Researcher: This site, on a bacterial ACB domain-containing protein, mixes greasy side chains with charged ones, so a binder has to cover hydrophobic surface without stranding a charge away from water.

The target is: MTDINAQFVQAQEDAKQLPERPGNLTLLRLYALYKQAIDGDVHGDKPGFTDIVGKYKYDAWAALKGTAPDAAKQQYVELIEALKSGTAA

The starting minibinder is: SREIAREFQKYVSAYILISIYLDMTDGEVSEEFKKLYKRAKELFKEHMIALAKGDEKRQRKLLRQLHIVMKKLSKLFEIHLEESIEKKRNQ

In silico complex, binder last:
């Protein structure tokens, strides 16, 4: 039985070699799950209005507030597997 | 206005992908990449200011600049990705 940390590391490598580029919302979800897994609940100053990229990234991460880091790792792994198999976009 | 918004979102989406990749990896990028990456971020900021002012002429001018910067940045990013894959294969 492979531990979740090893699965999470492998999923990050697999993300670089996906057969098709995921849609924008899926990319933001992957980022948010990554941040929740690594850094826990959202923190730091909310980006200002002119930082549109930072705002999208911050908001996506904030939506996962309360998700345990290991749960976020599991969801990240599952999303990558779905993308590899073509059952998610 | 819908045309401007669609094109802007295309560049924002491409930049987010690059930003996410850089956050999740320790990949070293060239100085040219860093300059273009910073320049694109500045253009997004200027575009948001122009949007808030309703200045469509300014928005279109900024989109032309974004087109040039994002084309170069995306090409350098693809090269970076190919180099990273080759380095891993040789490890």
């Amino acid at each position: 039985m492979t531990d979740i940390n090893a699965q999470f590391v492998q999923a990050q490598e697999d993300a670089k070699q996906l057969p098709e580029r995921p849609g924008n919302l899926t990319l933001l979800r992957l980022y948010a799950l990554y941040k929740q897994a690594i850094d826990g609940d959202v923190h730091g100053d909310k980006p200002g209005f002119t930082d549109i990229v930072g705002k999208y990234k911050y908001d996506a991460w904030a939506a996962l507030k309360g998700t345990a880091p290991d749960a976020a790792k599991q969801q990240y792994v599952e999303l990558i597997e779905a993308l590899k198999s073509g059952t998610a976009a | 206005s819908r045309e401007i918004a669609r094109e802007f979102q295309k560049y924002v989406s491409a930049y987010i992908l690059i930003s996410i990749y850089l956050d999740m990896t320790d990949g070293e990028v060239s100085e040219e990449f860093k300059k273009l990456y910073k320049r694109a971020k500045e253009l997004f900021k200027e575009h948001m200011i122009a949007l808030a002012k309703g200045d469509e002429k300014r928005q279109r001018k900024l989109l032309r600049q974004l087109h040039i910067v994002m084309k170069k940045l995306s090409k350098l990013f693809e090269i970076h990705l190919e180099e990273s894959i080759e380095k891993k294969r040789n490890q």

Modeller: The binder lays its first helix across target Leu27, Tyr31, Val53 and Lys57, while its second meets the target loop around Thr50. All structures and binding changes here are computed, and none is confirmed by measurement.

Researcher: What does Ile16→Leu do in the binder's first helix?

Modeller: It is predicted to bind far better and becomes the incumbent. Isoleucine rests against target Val53 and Tyr56, whereas leucine reaches Leu28 and Lys57. The two are equal in size, so shape is the likely cause: leucine branches farther from the backbone, which may fit this space better and generally suits a helix.

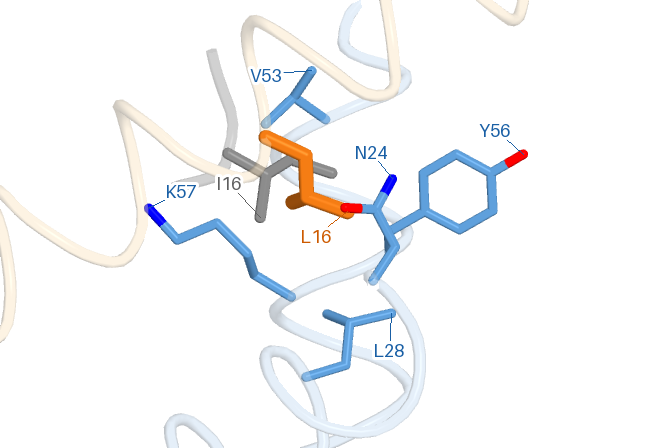
Ile16→Leu, with the old side chain gray, the new one orange, and target Asn24, Leu28, Val53, Tyr56 and Lys57 blue. These views use one predicted model apiece and draw its polar contacts as dashes; the discussion ignores those that don't recur across predictions.

Researcher: And Val12→Lys, one turn earlier?

Modeller: That candidate ranks worse, so valine stays. Lysine keeps valine's contacts with target Ile52 and Tyr56 and adds a hydrogen bond to Tyr56, but nearby packing shifts and binder Leu16 loses target Lys57. Placing a charge against hydrophobic surface may cost more than the hydrogen bond repays.

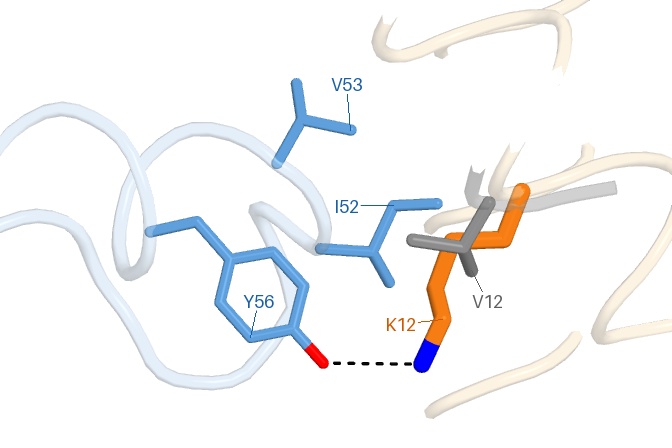
Val12→Lys beside target Ile52, Val53 and Tyr56.

Researcher: What about Lys88→Arg in the third helix?

Modeller: It ranks about the same and is not kept. Lysine's salt bridge to target Glu13 gives way to arginine lying against target Lys16, a like charge. That this makes little difference suggests the bridge contributes little.

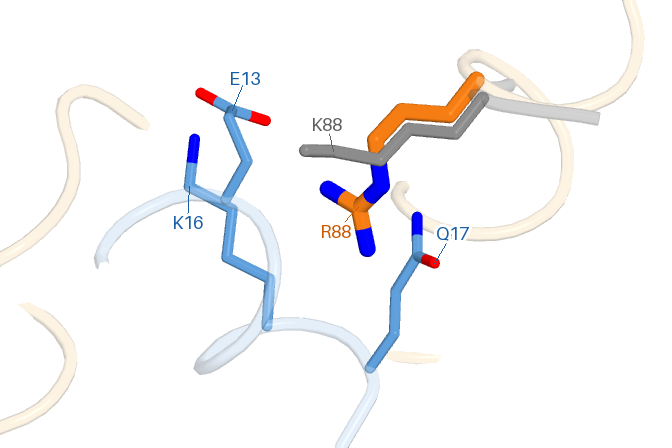
Lys88→Arg near target Glu13, Lys16 and Gln17.

Researcher: How does Leu16→Thr fare?

Modeller: It is predicted to be damaging, and leucine remains. Threonine touches target Val53 instead of Leu28 and Lys57, and losses elsewhere include the hydrogen bond from binder Ser13 to target Asn24. Like isoleucine, threonine branches next to the backbone, and it is also smaller and polar, so it probably fills this space poorly.

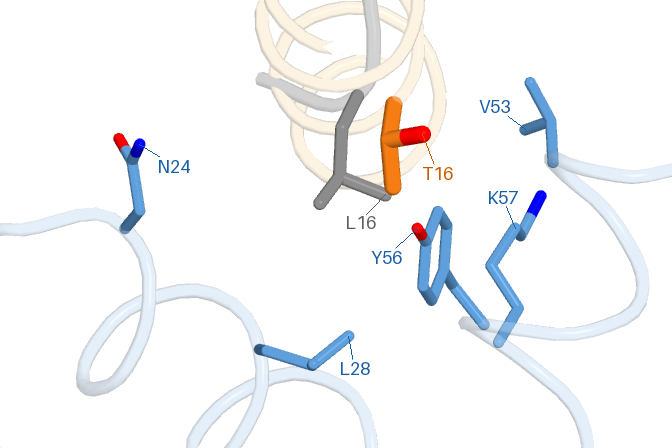
Leu16→Thr among target Asn24, Leu28, Val53, Tyr56 and Lys57.

Researcher: And Lys45→Thr in the second helix?

Modeller: The mutation is predicted to be tolerated, without displacing the incumbent. Lysine leans on target Thr50, which the shorter threonine only grazes, so that contact appears dispensable.

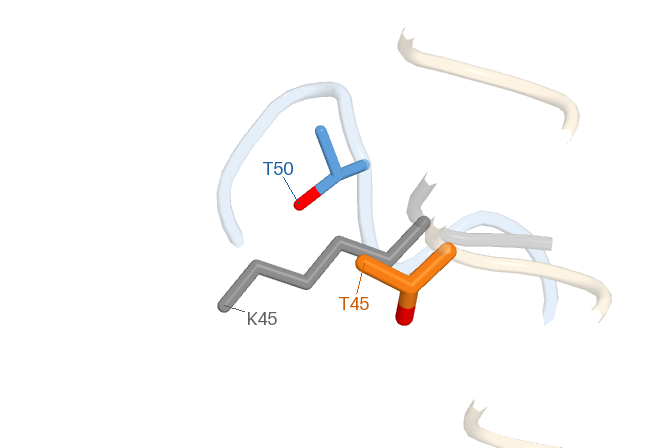
Lys45→Thr next to target Thr50.

Researcher: What happens with Ser13→Tyr in the first helix?

Modeller: The ranking hardly moves, and serine stays. Its hydrogen bond to target Asn24 is lost, and the ring only brushes Asn24 and Tyr56. Binder Leu16 gains contact with target Val53, which might offset the loss.

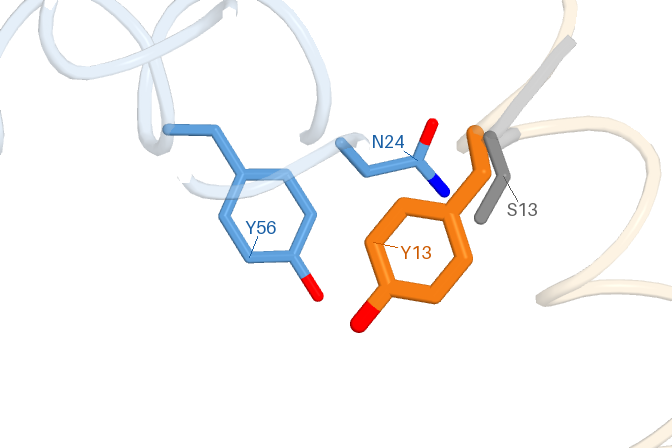
Ser13→Tyr near target Asn24 and Tyr56.

Researcher: What about Leu17→Tyr, a turn farther along?

Modeller: It is predicted to bind better and joins Leu16 in the incumbent. Both side chains lie against target Arg21 and Leu27, but an aromatic ring may suit arginine's flat, charged end better. The surroundings also adjust: binder Ser13 gains a backbone hydrogen bond with target Arg21, and binder Tyr21 meets target Lys16, although binder Glu78 loses its salt bridge to that arginine.

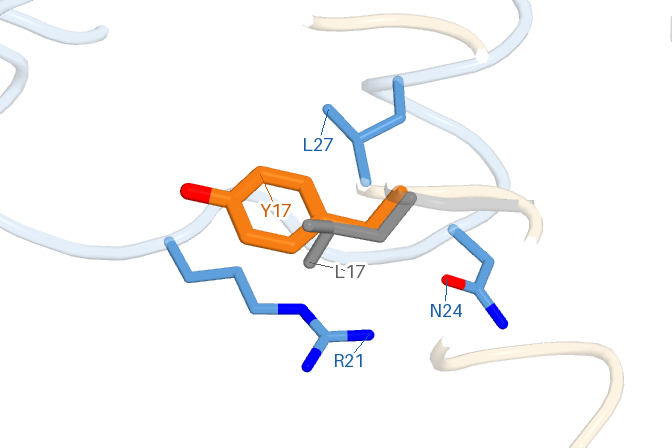
Leu17→Tyr with target Arg21, Asn24 and Leu27.

Researcher: And Ser19→Asp on the same helix?

Modeller: Predicted binding is essentially unchanged, so serine is retained. A hydrogen bond to target Lys57 becomes a salt bridge with some packing. Binder Asp23 already pairs with that lysine in the starting design, so a second carboxylate may add little.

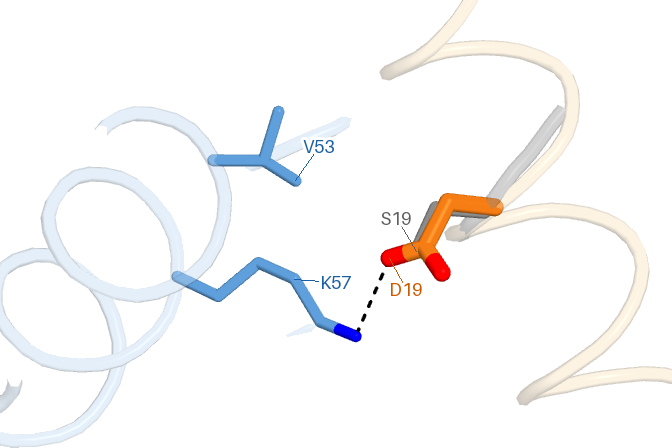
Ser19→Asp beside target Val53 and Lys57.

Researcher: How does Ile20→Trp/Met24→Phe compare?

Modeller: It ranks far worse, and both mutations are dropped. Binder Ile20 sits against target Leu27, Leu28 and Tyr31, while tryptophan shifts to Ala15, Leu27 and Leu30. Binder Met24 reaches target Leu30, Tyr34 and Tyr76, while phenylalanine meets Tyr31 and Tyr34. Binder Leu16 also loses target Lys57. The rings are probably too bulky together for this end of the first helix, but neither can be blamed alone.

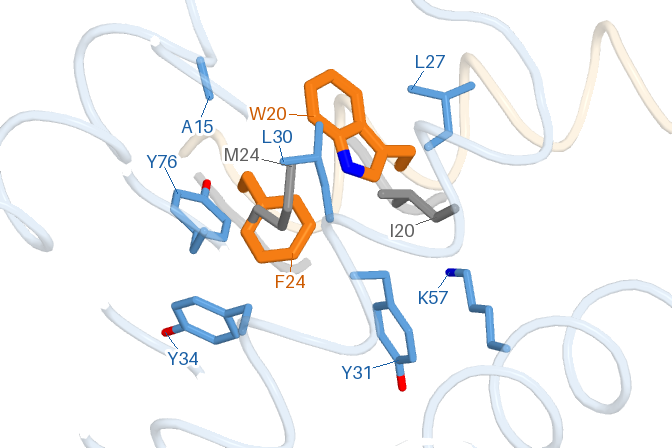
Ile20→Trp/Met24→Phe among target Ala15, Leu27, Leu30, Tyr31, Tyr34, Lys57 and Tyr76.

Researcher: What does Val12→Ile do?

Modeller: It ranks level with the incumbent, which stands. Valine here touches target Tyr56, and isoleucine touches Ile52 and Val53 instead. Trading one hydrophobic contact for another seems harmless, consistent with charge being lysine's problem at this position.

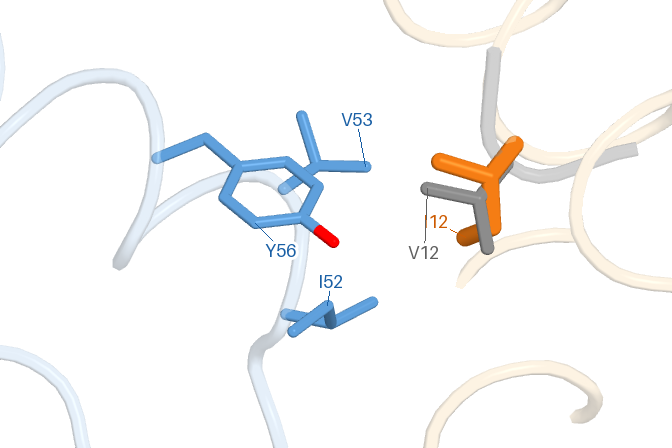
Val12→Ile with target Ile52, Val53 and Tyr56.

Researcher: And Lys71→Arg in the third helix?

Modeller: By the model, it is about as likely to bind, and lysine stays. Neither side chain makes lasting contact with the target, and the charge is preserved.

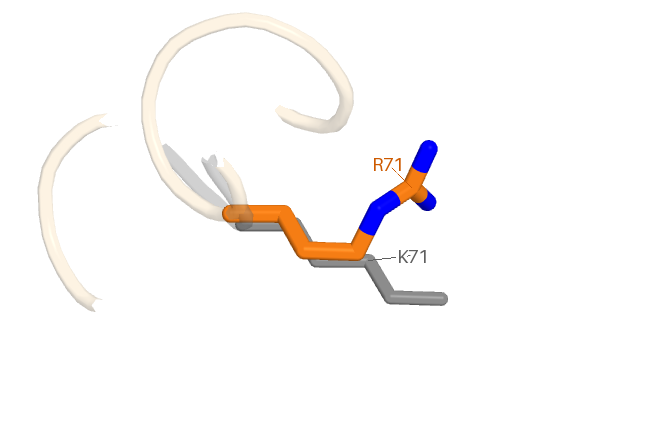
Lys71→Arg, with no target residue close enough to draw.

Researcher: What about Gly27→Ile/Phe44→Asn, in a loop and the second helix respectively?

Modeller: The pair is predicted to be advantageous, and both are carried forward. Isoleucine skims target Lys16, where glycine has no steady contact, and binder position 44 only grazes target Thr50 either way. Elsewhere, binder Tyr21 leaves target Lys16 for Ala15 and Leu27, hydrogen bonding to the Ala15 backbone, while binder Val12 and Thr25 lose packing. The direct contacts don't explain the gain. It may come through that repositioned tyrosine, and neither mutation can take sole credit.

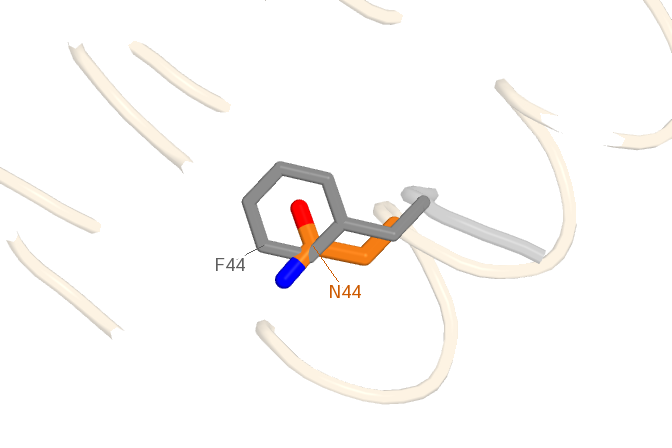
Phe44→Asn, with no target residue near enough to show.

Researcher: How does Thr25→His fare in that loop?

Modeller: It ranks about the same and is left out. Threonine hardly reaches target Gln12 and Lys16, whereas histidine rests on both and hydrogen bonds to the Gln12 backbone. Binder Asp26, however, loses its salt bridge to target Lys16, along with a repulsive approach to Glu13, so the changes may cancel.

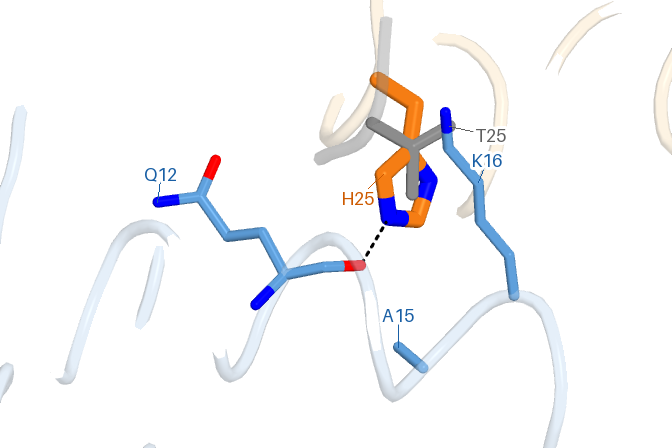
Thr25→His near target Gln12, Ala15 and Lys16.

Researcher: And Asp26→Asn/Lys45→Asp?

Modeller: Together they are predicted to be tolerated, but neither is adopted. Asparagine replaces the salt bridge to target Lys16 with a hydrogen bond and removes the like charge near Glu13. Aspartate at binder position 45 keeps contact with target Thr50 but brings negative charge near Asp51. Relief at one site could balance repulsion at the other, or both could matter little.

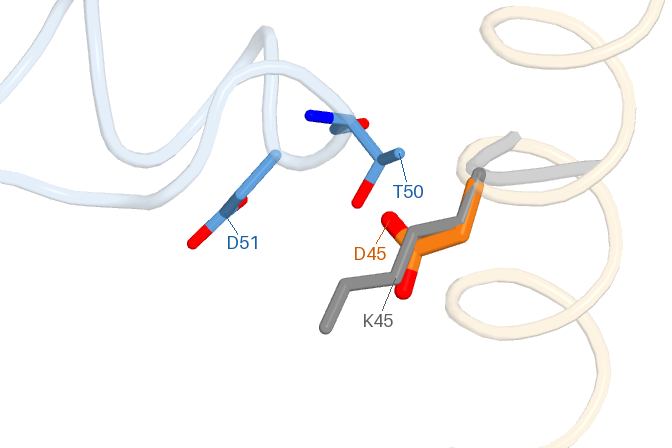
Lys45→Asp beside target Thr50 and Asp51.

Researcher: What happens with Tyr17→His/Lys45→Thr?

Modeller: This candidate is predicted to bind about as well, leaving the incumbent in place. Histidine keeps tyrosine's contacts with target Arg21 and Leu27, supporting the idea that a flat ring suits that spot. Threonine gives up lysine's packing against target Thr50 and Asp51, and is also neutral alone in the earlier candidate.

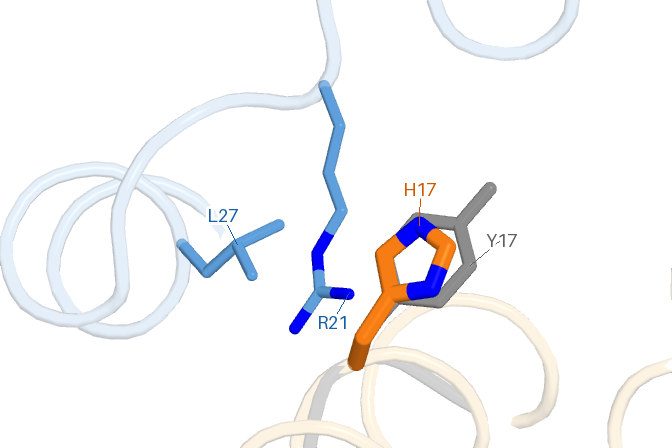
Tyr17→His with target Arg21 and Leu27.

Researcher: What about Met24→Ile?

Modeller: Its rank is similar, and methionine stays. Isoleucine holds on to target Tyr34 but loses Leu30 and Tyr76, so methionine's full reach appears unnecessary.

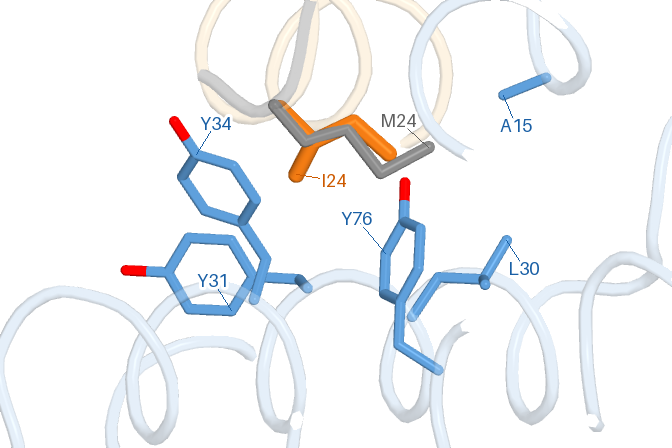
Met24→Ile among target Ala15, Leu30, Tyr31, Tyr34 and Tyr76.

Researcher: And Tyr15→Phe/His67→Arg?

Modeller: The pair is predicted to be neutral and is not kept. Either ring on the first helix lies against target Val53, suggesting the hydroxyl is dispensable, and binder Leu16 also gains that contact. Position 67, on the binder's third helix, has no steady target partner with either residue.

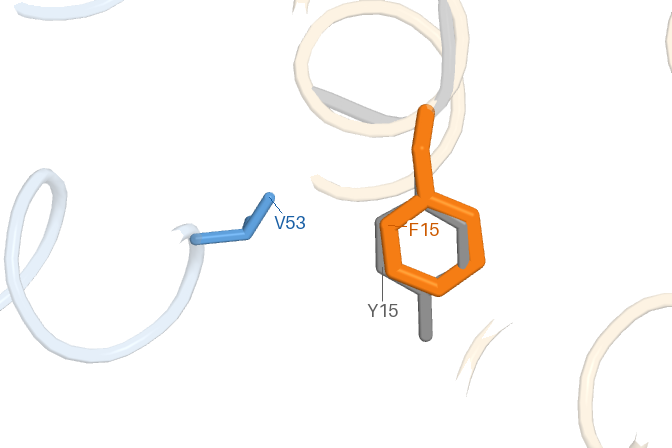
Tyr15→Phe next to target Val53.

Researcher: Which design ranks best overall?

Modeller: The one carrying Ile16→Leu/Leu17→Tyr/Gly27→Ile/Phe44→Asn. It is predicted to bind far better than the start, with a confidently modelled interface.

Its sequence is: SREIAREFQKYVSAYLYISIYLDMTDIEVSEEFKKLYKRAKELNKEHMIALAKGDEKRQRKLLRQLHIVMKKLSKLFEIHLEESIEKKRNQ

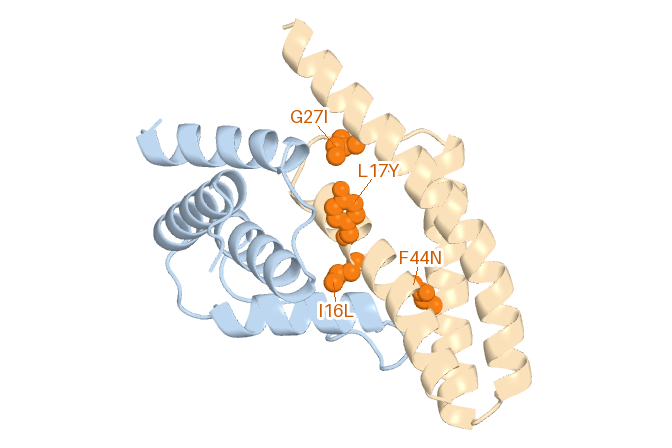
The whole final complex, with the target pale blue, the binder pale orange and side chains that differ from the start as orange spheres.

Researcher: So what does this target want from a binder?

Modeller: The predictions favor a first helix with a closely fitted hydrophobic face. They prefer leucine at binder position 16, against target Leu28 and Lys57, and an aromatic ring at 17, against target Arg21 and Leu27. Moderate aliphatic side chains suit binder positions 12, 20 and 24.

Polar contacts border that face in the model: binder Ser13 with target Asn24, binder Tyr21 with the target Ala15 backbone, and binder Ser19 and Asp23 with target Lys57. Binder Met48, Ile49 and Ala52 cover the target loop around Phe49 and Thr50, though no candidate tests them. Binder Ile27 and Asn44 are favored as a pair, while positions 45 and 88 look permissive.

The predictions argue against lysine at binder position 12, branching next to the backbone at 16, and large rings at 20 and 24 together. An added hydrogen bond or salt bridge does not reliably improve predicted binding, so the shape of the hydrophobic face appears to come first.